The target is the EKC/KEOPS complex subunit TPRKB-like protein from Ditrysia.

Target sequence: MVSTTQPKYQIIELDPDTNTKLKLYLFKNVQNVEMIRDNIIHGVWKCTGIKPGLIIDPFQVAVAANKAVLDEKRDAMVTRSVYTEILYNLSATKNISQSLLKFGIHKDMHILFCFLVTEDQDTSSEIIPKIEGEMCSMKDLSKFTSFEETKHVYKLNHLKGNERLLDLIVSKMATKAFVTH

Starting binder sequence: MTIEELKEWAKELAEKVSKLEDESEDARDLREDAEKMLDVEHIAVSPDDLEDMLNEIEERLKKLLQ

Predicted starting complex, target first:
Amino acid sequence: MVSTTQPKYQIIELDPDTNTKLKLYLFKNVQNVEMIRDNIIHGVWKCTGIKPGLIIDPFQVAVAANKAVLDEKRDAMVTRSVYTEILYNLSATKNISQSLLKFGIHKDMHILFCFLVTEDQDTSSEIIPKIEGEMCSMKDLSKFTSFEETKHVYKLNHLKGNERLLDLIVSKMATKAFVTH
Amino acid sequence: MTIEELKEWAKELAEKVSKLEDESEDARDLREDAEKMLDVEHIAVSPDDLEDMLNEIEERLKKLLQ
């Protein structure tokens, strides 16, 4: 019997002008967060670690990553690297500290890994095997989402349901430049 | 700056922020953020990003004290 195992990771094409793909991996019960942090902070690993609890759909990350890649090309980034810029762009505020603290991993046991893949470079094949945790299918992302905390972070607490929540989040991310704080 | 220097700076900021009596949402957020900066190991960003974060926390404190 040939098993047609679907990949657990997801690839999303970014704007054609970027020549970049977003590659996402979801892990639970990660045991080596300190080692992961050390490699990211020292630039050894070129990836972003995101709290999956605040992500309701991969499109959120695609929007943030697409802007980061475009702003890198235009020398218009707010933060020091394209990988940090993804965290900043996920936020609806222009407050760097708050953005990075809210969306970046702290002591989290569940991590959404984000890689930017070009024709010549995909480092995920070297990094992912070193993660000590359980790889989950990206189709299970919503099981990790805290819809109540996500609504709080995006100031959408007034919503009683989750209908159109993604559209509202993306709208807040997209209009961030017009926020005074 | 080194990580150790950033830890000392974060400690000084957290002490200053802990003295705030302001009960606004901005002050609560600042207290939370300053406290989280005490443990830089669980923030997966570069030392340069950590400097920017601490600078911004300092500016937020100055604004609340005006």

All structures and binding outcomes described here are computed predictions, not measurements.

## Mutant 1: binder Glu41

With leucine in place of Glu41, predicted binding is greatly reduced. In the starting design, this loop residue hydrogen-bonds through its backbone to target Arg37. The mutant cannot be placed reliably on the target, so contacts cannot explain the loss, and the starting design remains the template for further substitutions.

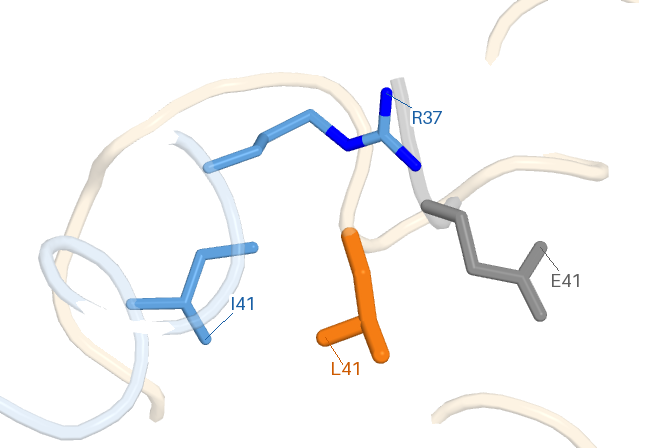
Leucine replacing binder Glu41 near target Arg37 and Ile41, with the old side chain gray, the new one orange and target residues blue. Here and below, any dashes link polar atoms that lie close in one sampled model; only those that persist from model to model count as bonds in the text.

## Mutant 2: binder Pro47 and Asp48

Glutamates in place of both Pro47 and Asp48, in helix 3, improve predicted binding. Glu47 still rests against target Ile41 and adds a backbone-to-backbone hydrogen bond with it, plausibly because glutamate has the amide hydrogen that proline lacks. Glu48 stays against target Arg80 but loses the salt bridge. Neither substitution can be credited alone, and both enter the template.

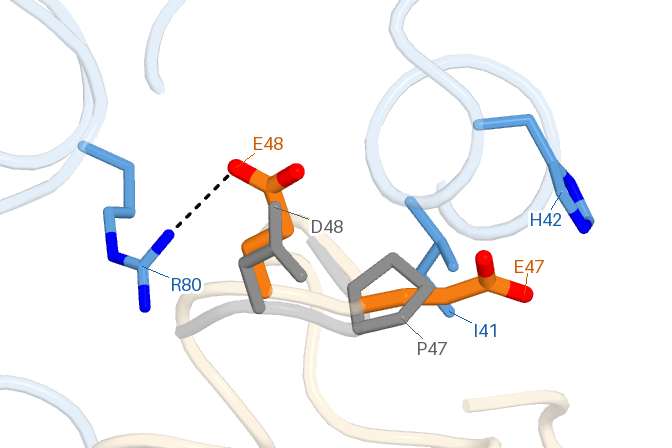
Glutamates replacing binder Pro47 and Asp48, with target Ile41, His42 and Arg80.

## Mutant 3: binder Ala44

Glycine in place of Ala44 is inferior by the score. The loop alanine nestles against target Arg37, Ile40 and Ile105, whereas glycine keeps only the backbone hydrogen bond to Ile105. Removing the methyl group probably costs nonpolar contact and loosens the loop. Ala44 stays.

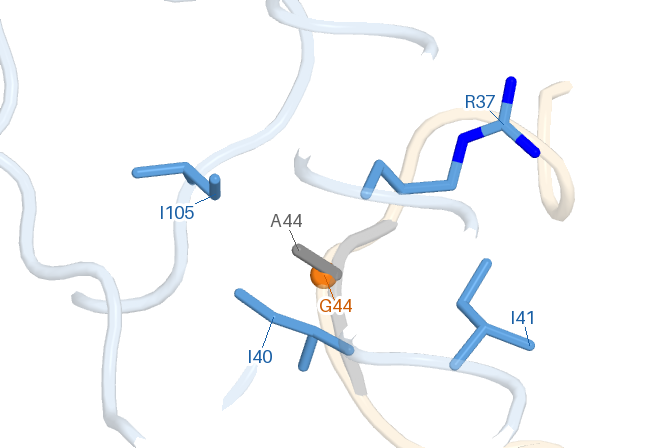
Glycine replacing binder Ala44, with target Arg37, Ile40, Ile41 and Ile105.

## Mutant 4: binder Asp49

Threonine in place of Asp49 makes the design more likely to bind, by the model. The helix 3 aspartate lies against target Arg80 and Thr84 and hydrogen-bonds to the latter; threonine only grazes these two and Leu100. Binder Asp33 gains contact with target Gln98, while binder His42 leaves target Arg37 and Glu47 loses its backbone bond.

The contacts do not readily explain the gain, though a neutral side chain may be cheaper to shield from water here. Thr49 joins the template.

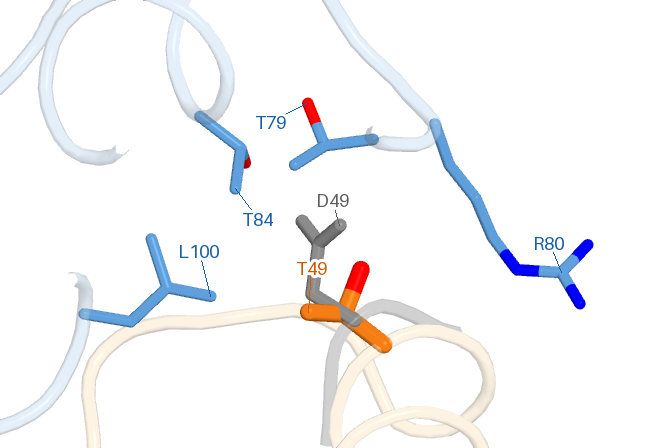
Threonine replacing binder Asp49, with target Thr79, Arg80, Thr84 and Leu100.

## Mutant 5: binder Ala44

Glycine in place of Ala44, now in the Thr49 template, sharply reduces predicted binding. Alanine sits against target Arg37 and Ile105, while glycine merely brushes them and the nearby Ile40 and Ile41. The result again suggests that the methyl group helps seat the loop, and alanine is retained.

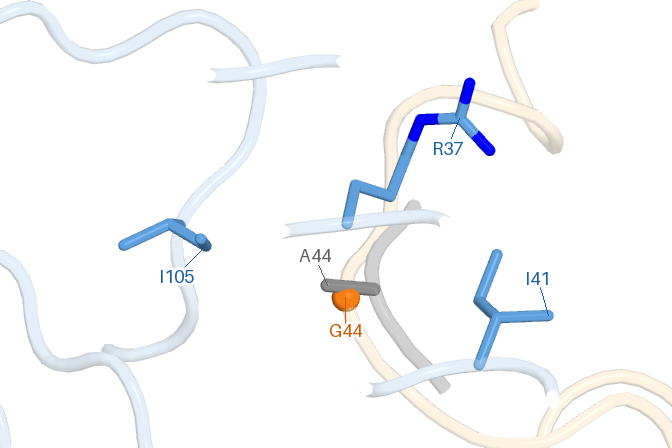
Glycine replacing binder Ala44, with target Arg37, Ile41 and Ile105.

## Mutant 6: binder Glu41

Aspartate in place of Glu41 is far inferior by the score. The charge and the backbone hydrogen bond to target Arg37 both survive. Elsewhere, binder Ala44 gains contact with target Ile40, and binder Lys36 approaches the like-charged target Lys102. That repulsion may contribute, but the contacts do not clearly explain why both leucine and aspartate fare so poorly. Glu41 stays.

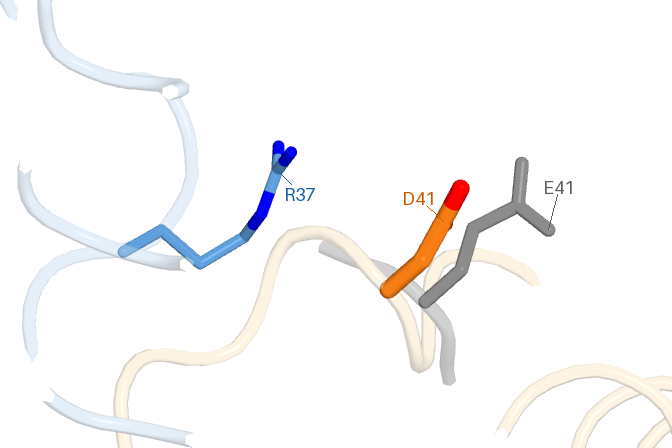
Aspartate replacing binder Glu41, with target Arg37.

## Mutant 7: binder Leu50

Predicted binding is improved with lysine in place of Leu50. The helix 3 leucine has no lasting contact with the target, and lysine only skims target Ile41. The binder loop rearranges, however: His42 now lies against target Arg37 and hydrogen-bonds to it through the backbone, while Glu41 and Ala44 lose their contacts with that arginine. The benefit may therefore be indirect. Lys50 is carried forward.

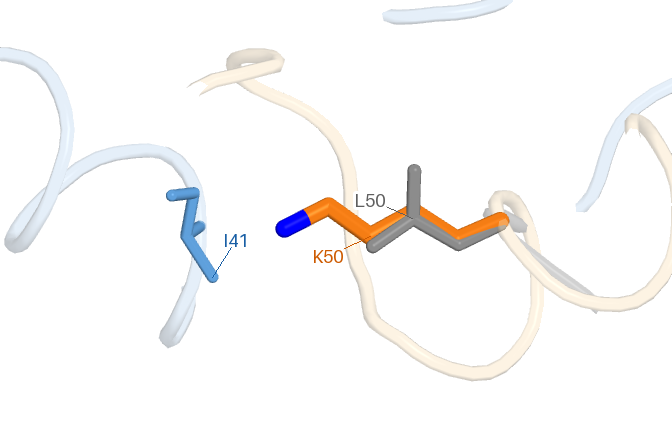
Lysine replacing binder Leu50, with target Ile41.

## Mutant 8: binder Asp29 and Glu32

Glutamine in place of Asp29, together with aspartate in place of Glu32, leaves predicted binding essentially unchanged. In helix 2, Gln29 preserves the hydrogen bond to target Gln98, which needs no charge. The shorter Asp32 gives up a faint contact with target Lys102, and binder Glu25 loses its salt bridge to target Lys155. Neither substitution is kept.

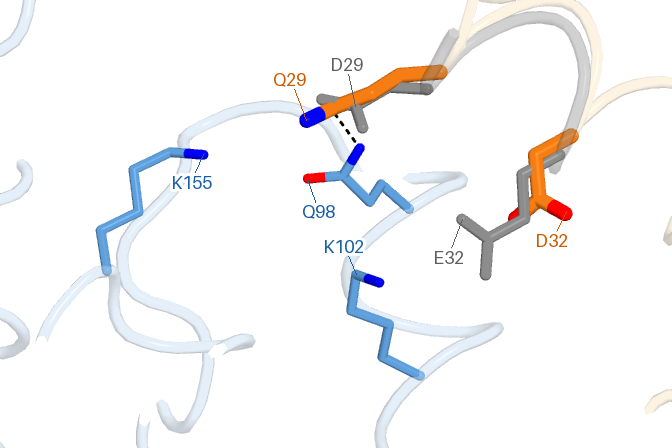
Glutamine replacing binder Asp29 and aspartate replacing Glu32, with target Gln98, Lys102 and Lys155.

## Mutant 9: binder Glu56

With arginine in place of Glu56, the design is much less likely to bind, by the model. The helix 3 glutamate lies against target Asn95 and Ile96 and hydrogen-bonds to the backbone of Ile96 and Ser97, as well as to the Ser97 side chain. Arginine keeps only contact with Ile96. Binder Asp29 also loses its bond to target Gln98, though Ala44 gains a backbone bond to target Ile105.

Backbone amides at the start of a helix, as here, welcome a negative hydrogen-bond acceptor, a role arginine cannot fill. This probably explains the loss, and Glu56 stays.

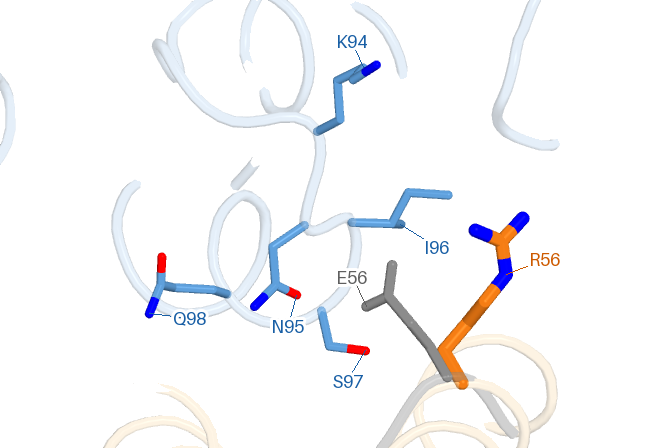
Arginine replacing binder Glu56, with target Lys94 through Gln98.

## Mutant 10: binder Glu25 and Met37

Glutamine in place of Glu25 and aspartate in place of Met37 together reduce predicted binding severely. In the template's helix 2, Glu25 forms a salt bridge with target Lys155 and Met37 covers target Leu101. The model finds no dependable placement for the mutant. A charge against leucine is chemically unfavorable, but this pair alone cannot assign the blame. Both substitutions are dropped.

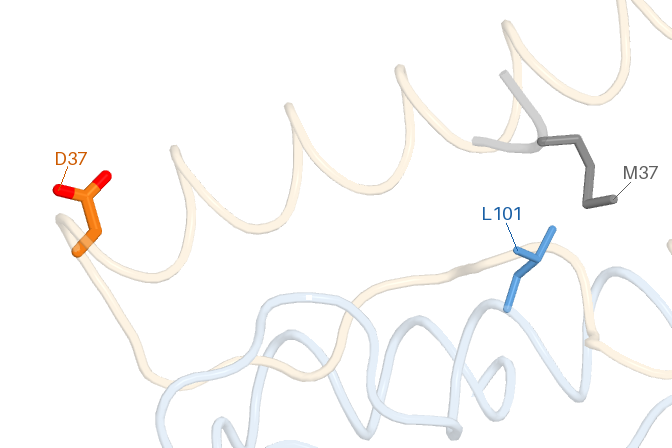
Aspartate replacing binder Met37 near target Leu101, with the mutant overlaid on the template's pose.

## Mutant 11: binder Met53

Valine in place of Met53 reduces predicted binding. From helix 3, methionine reaches across target Ser97, Leu100 and Leu101 and makes a backbone hydrogen bond to Ser97. Valine retains only contact with the serine, while binder Arg60 trades contact with target Asn95 for a hydrogen bond to Ser97. The branched side chain seems too short to cover the leucines, so Met53 remains.

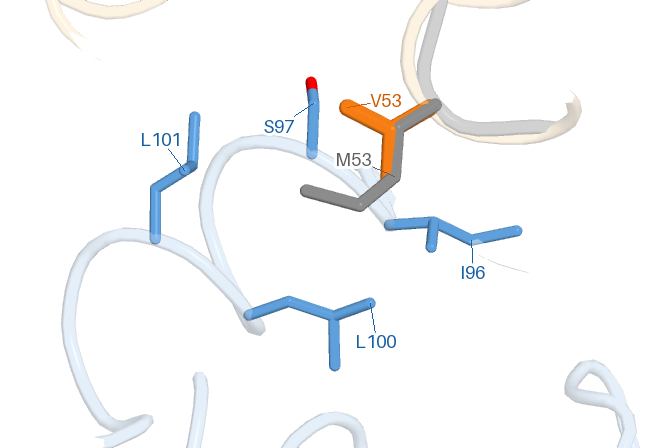
Valine replacing binder Met53, with target Ile96, Ser97, Leu100 and Leu101.

## Mutant 12: binder Glu25

By the score, methionine in place of Glu25 is markedly inferior. The salt bridge to target Lys155 disappears, and methionine finds no stable partner. Binder Asp29 also loses its hydrogen bond to target Gln98, while binder His42 gains contact with target His106. A nonpolar side chain may suit this part of helix 2 poorly. The template stands.

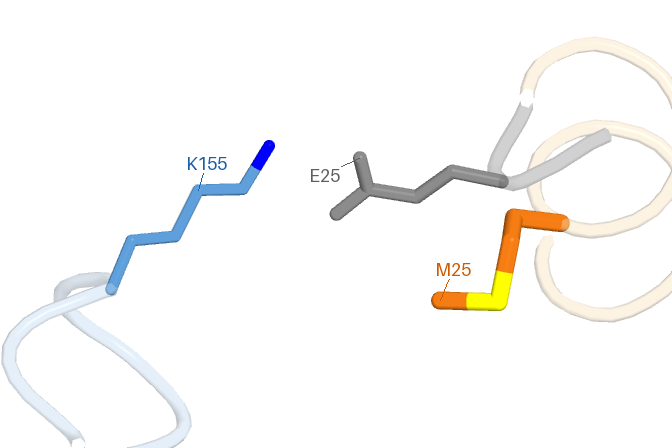
Methionine replacing binder Glu25, with target Lys155.

## Mutant 13: binder Glu25

Glutamine in place of Glu25, on its own, leaves the design about as likely to bind, by the model. It too loses the salt bridge to target Lys155, so that bridge appears dispensable, and polarity may matter more here than charge. This also points to Asp37 as the likely cause of the loss in mutant 10. The template keeps Glu25.

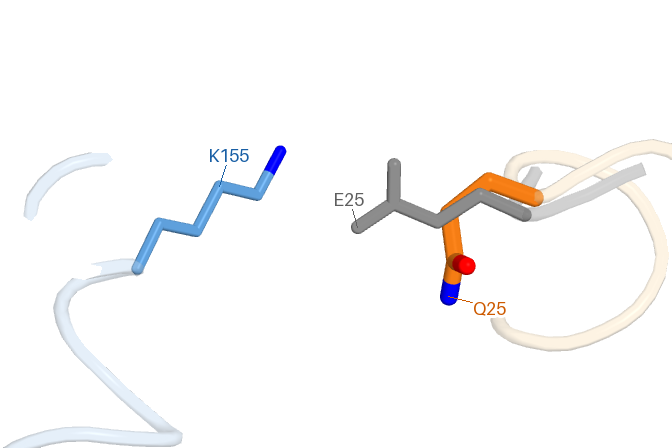
Glutamine replacing binder Glu25, with target Lys155.

## Mutant 14: binder Lys63

Predicted binding is about the same with serine in place of Lys63. Neither residue, near the end of helix 3, makes sustained contact with the target, which probably explains the tolerance. Serine is not adopted.

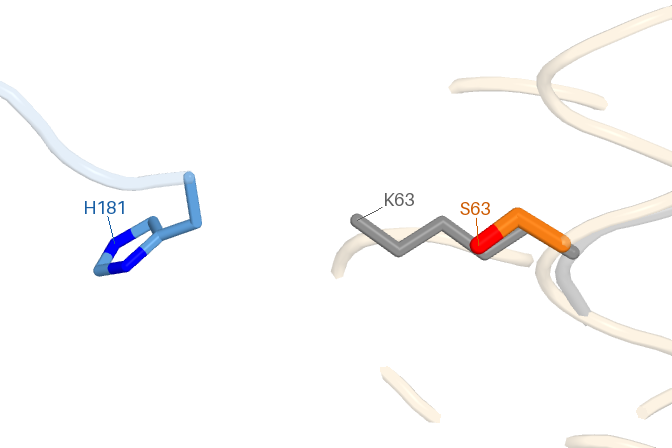
Serine replacing binder Lys63, with target His181.

## Mutant 15: binder Ile57

Glutamate in place of Ile57 is comparable to the template by the score. Both lie against target Ser97 from helix 3, and glutamate adds a hydrogen bond to it. However, binder Met53 and Glu56 each lose a bond to that serine, so the new interaction seems only to displace existing ones. Ile57 stays.

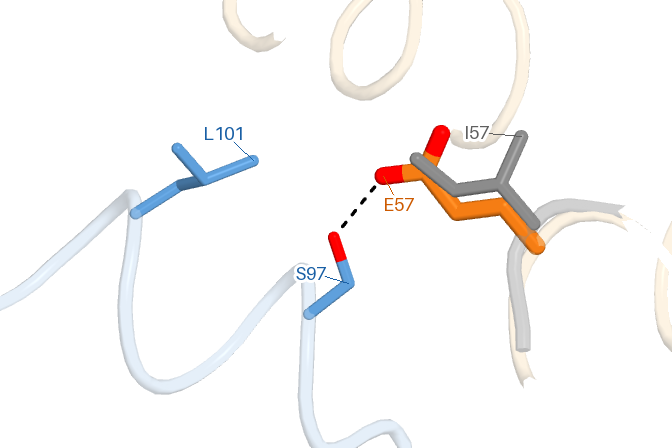
Glutamate replacing binder Ile57, with target Ser97 and Leu101.

## Mutant 16: binder Lys50

Glycine in place of Lys50 makes binding far less likely, by the model. The light contact with target Ile41 vanishes and the binder shifts. Its Asp29 and Asp33 leave target Gln98, with Asp29 pairing instead with target Lys102. Binder Asp26 takes over the bridge to target Lys155 from Glu25, which moves against target His152.

Leucine and lysine both favor helices, whereas glycine may destabilize helix 3, a cost the new salt bridges apparently cannot repay. Lys50 is retained.

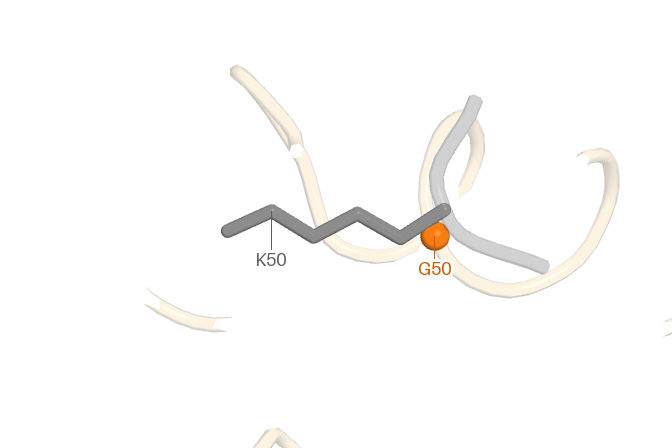
Glycine replacing binder Lys50, with the old binder overlaid on the new pose.

## Mutant 17: binder Ile43

Valine in place of Ile43 leaves predicted binding practically unchanged. Both branched, nonpolar side chains reach target Leu101 from the loop, so isoleucine's extra carbon appears unnecessary. The template keeps Ile43.

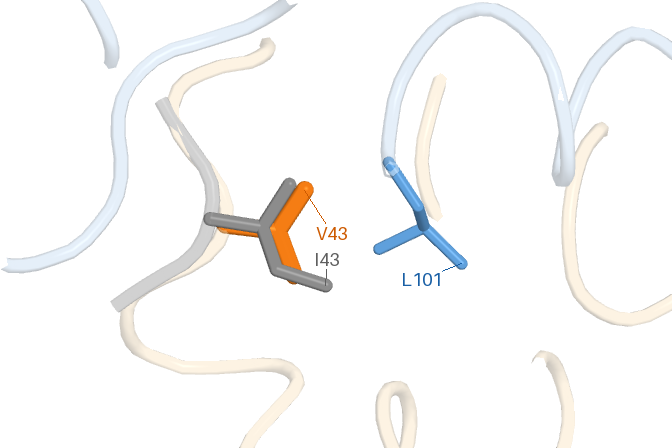
Valine replacing binder Ile43, with target Leu101.

## Mutant 18: binder Asp39

With glutamate in place of Asp39, the model finds binding about equally likely. The longer loop residue keeps the salt bridge to target Lys107 but no longer touches or hydrogen-bonds to target His106. Binder His42 moves against His106, perhaps compensating. Asp39 stays.

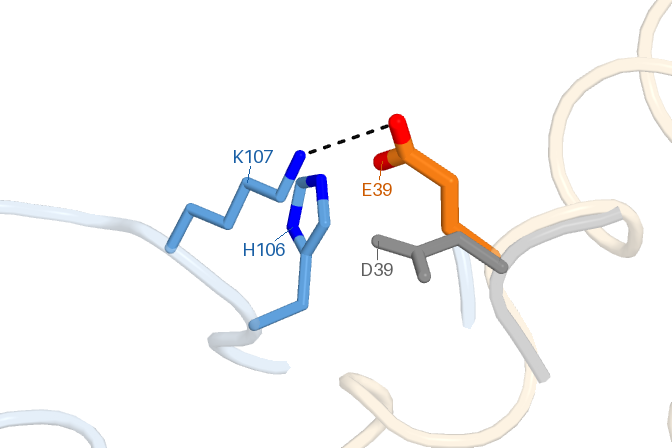
Glutamate replacing binder Asp39, with target His106 and Lys107.

## The resulting design

Mutant 7 is the best design overall, carrying Glu47, Glu48, Thr49 and Lys50. Its predicted binding is greatly improved over the start, and its interface is modelled with confidence.

Final binder sequence: MTIEELKEWAKELAEKVSKLEDESEDARDLREDAEKMLDVEHIAVSEETKEDMLNEIEERLKKLLQ

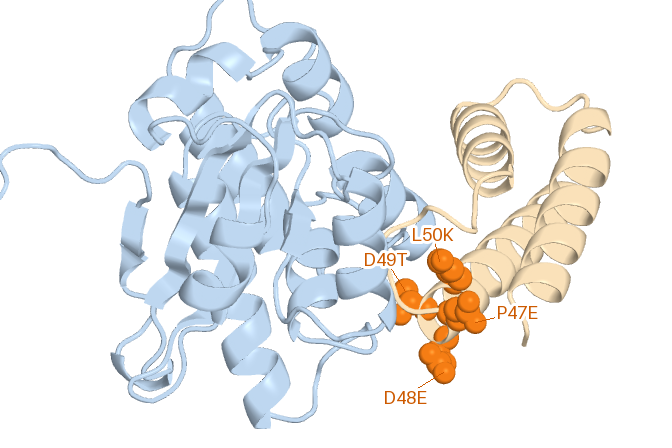
The final complex, with the target pale blue, the binder pale orange and side chains that differ from the start as orange spheres.

The predictions favor nonpolar cover for target Leu100 and Leu101: a long side chain at binder position 53, methionine at 37, and isoleucine or valine at 43, with Asp33 and Lys36 also lying against Leu101. Beside this patch, they favor glutamate at 56 to accept hydrogen bonds from target Ile96 and Ser97, and a hydrogen-bonding residue at 29 for target Gln98.

Around this center, the preferred design has an acid at 39 for target Lys107, His42 against target Arg37, and Glu48 and Asp52 at target Arg80. The model also favors Glu41, Ala44, Thr49 and Lys50, although they make little direct contact in the final complex, and a polar residue at 25, charged or not.

The substitutions to avoid, by these predictions, are glycine at 44 or 50, leucine or aspartate at 41, methionine at 25, valine at 53, arginine at 56 and, probably, aspartate at 37 against target Leu101.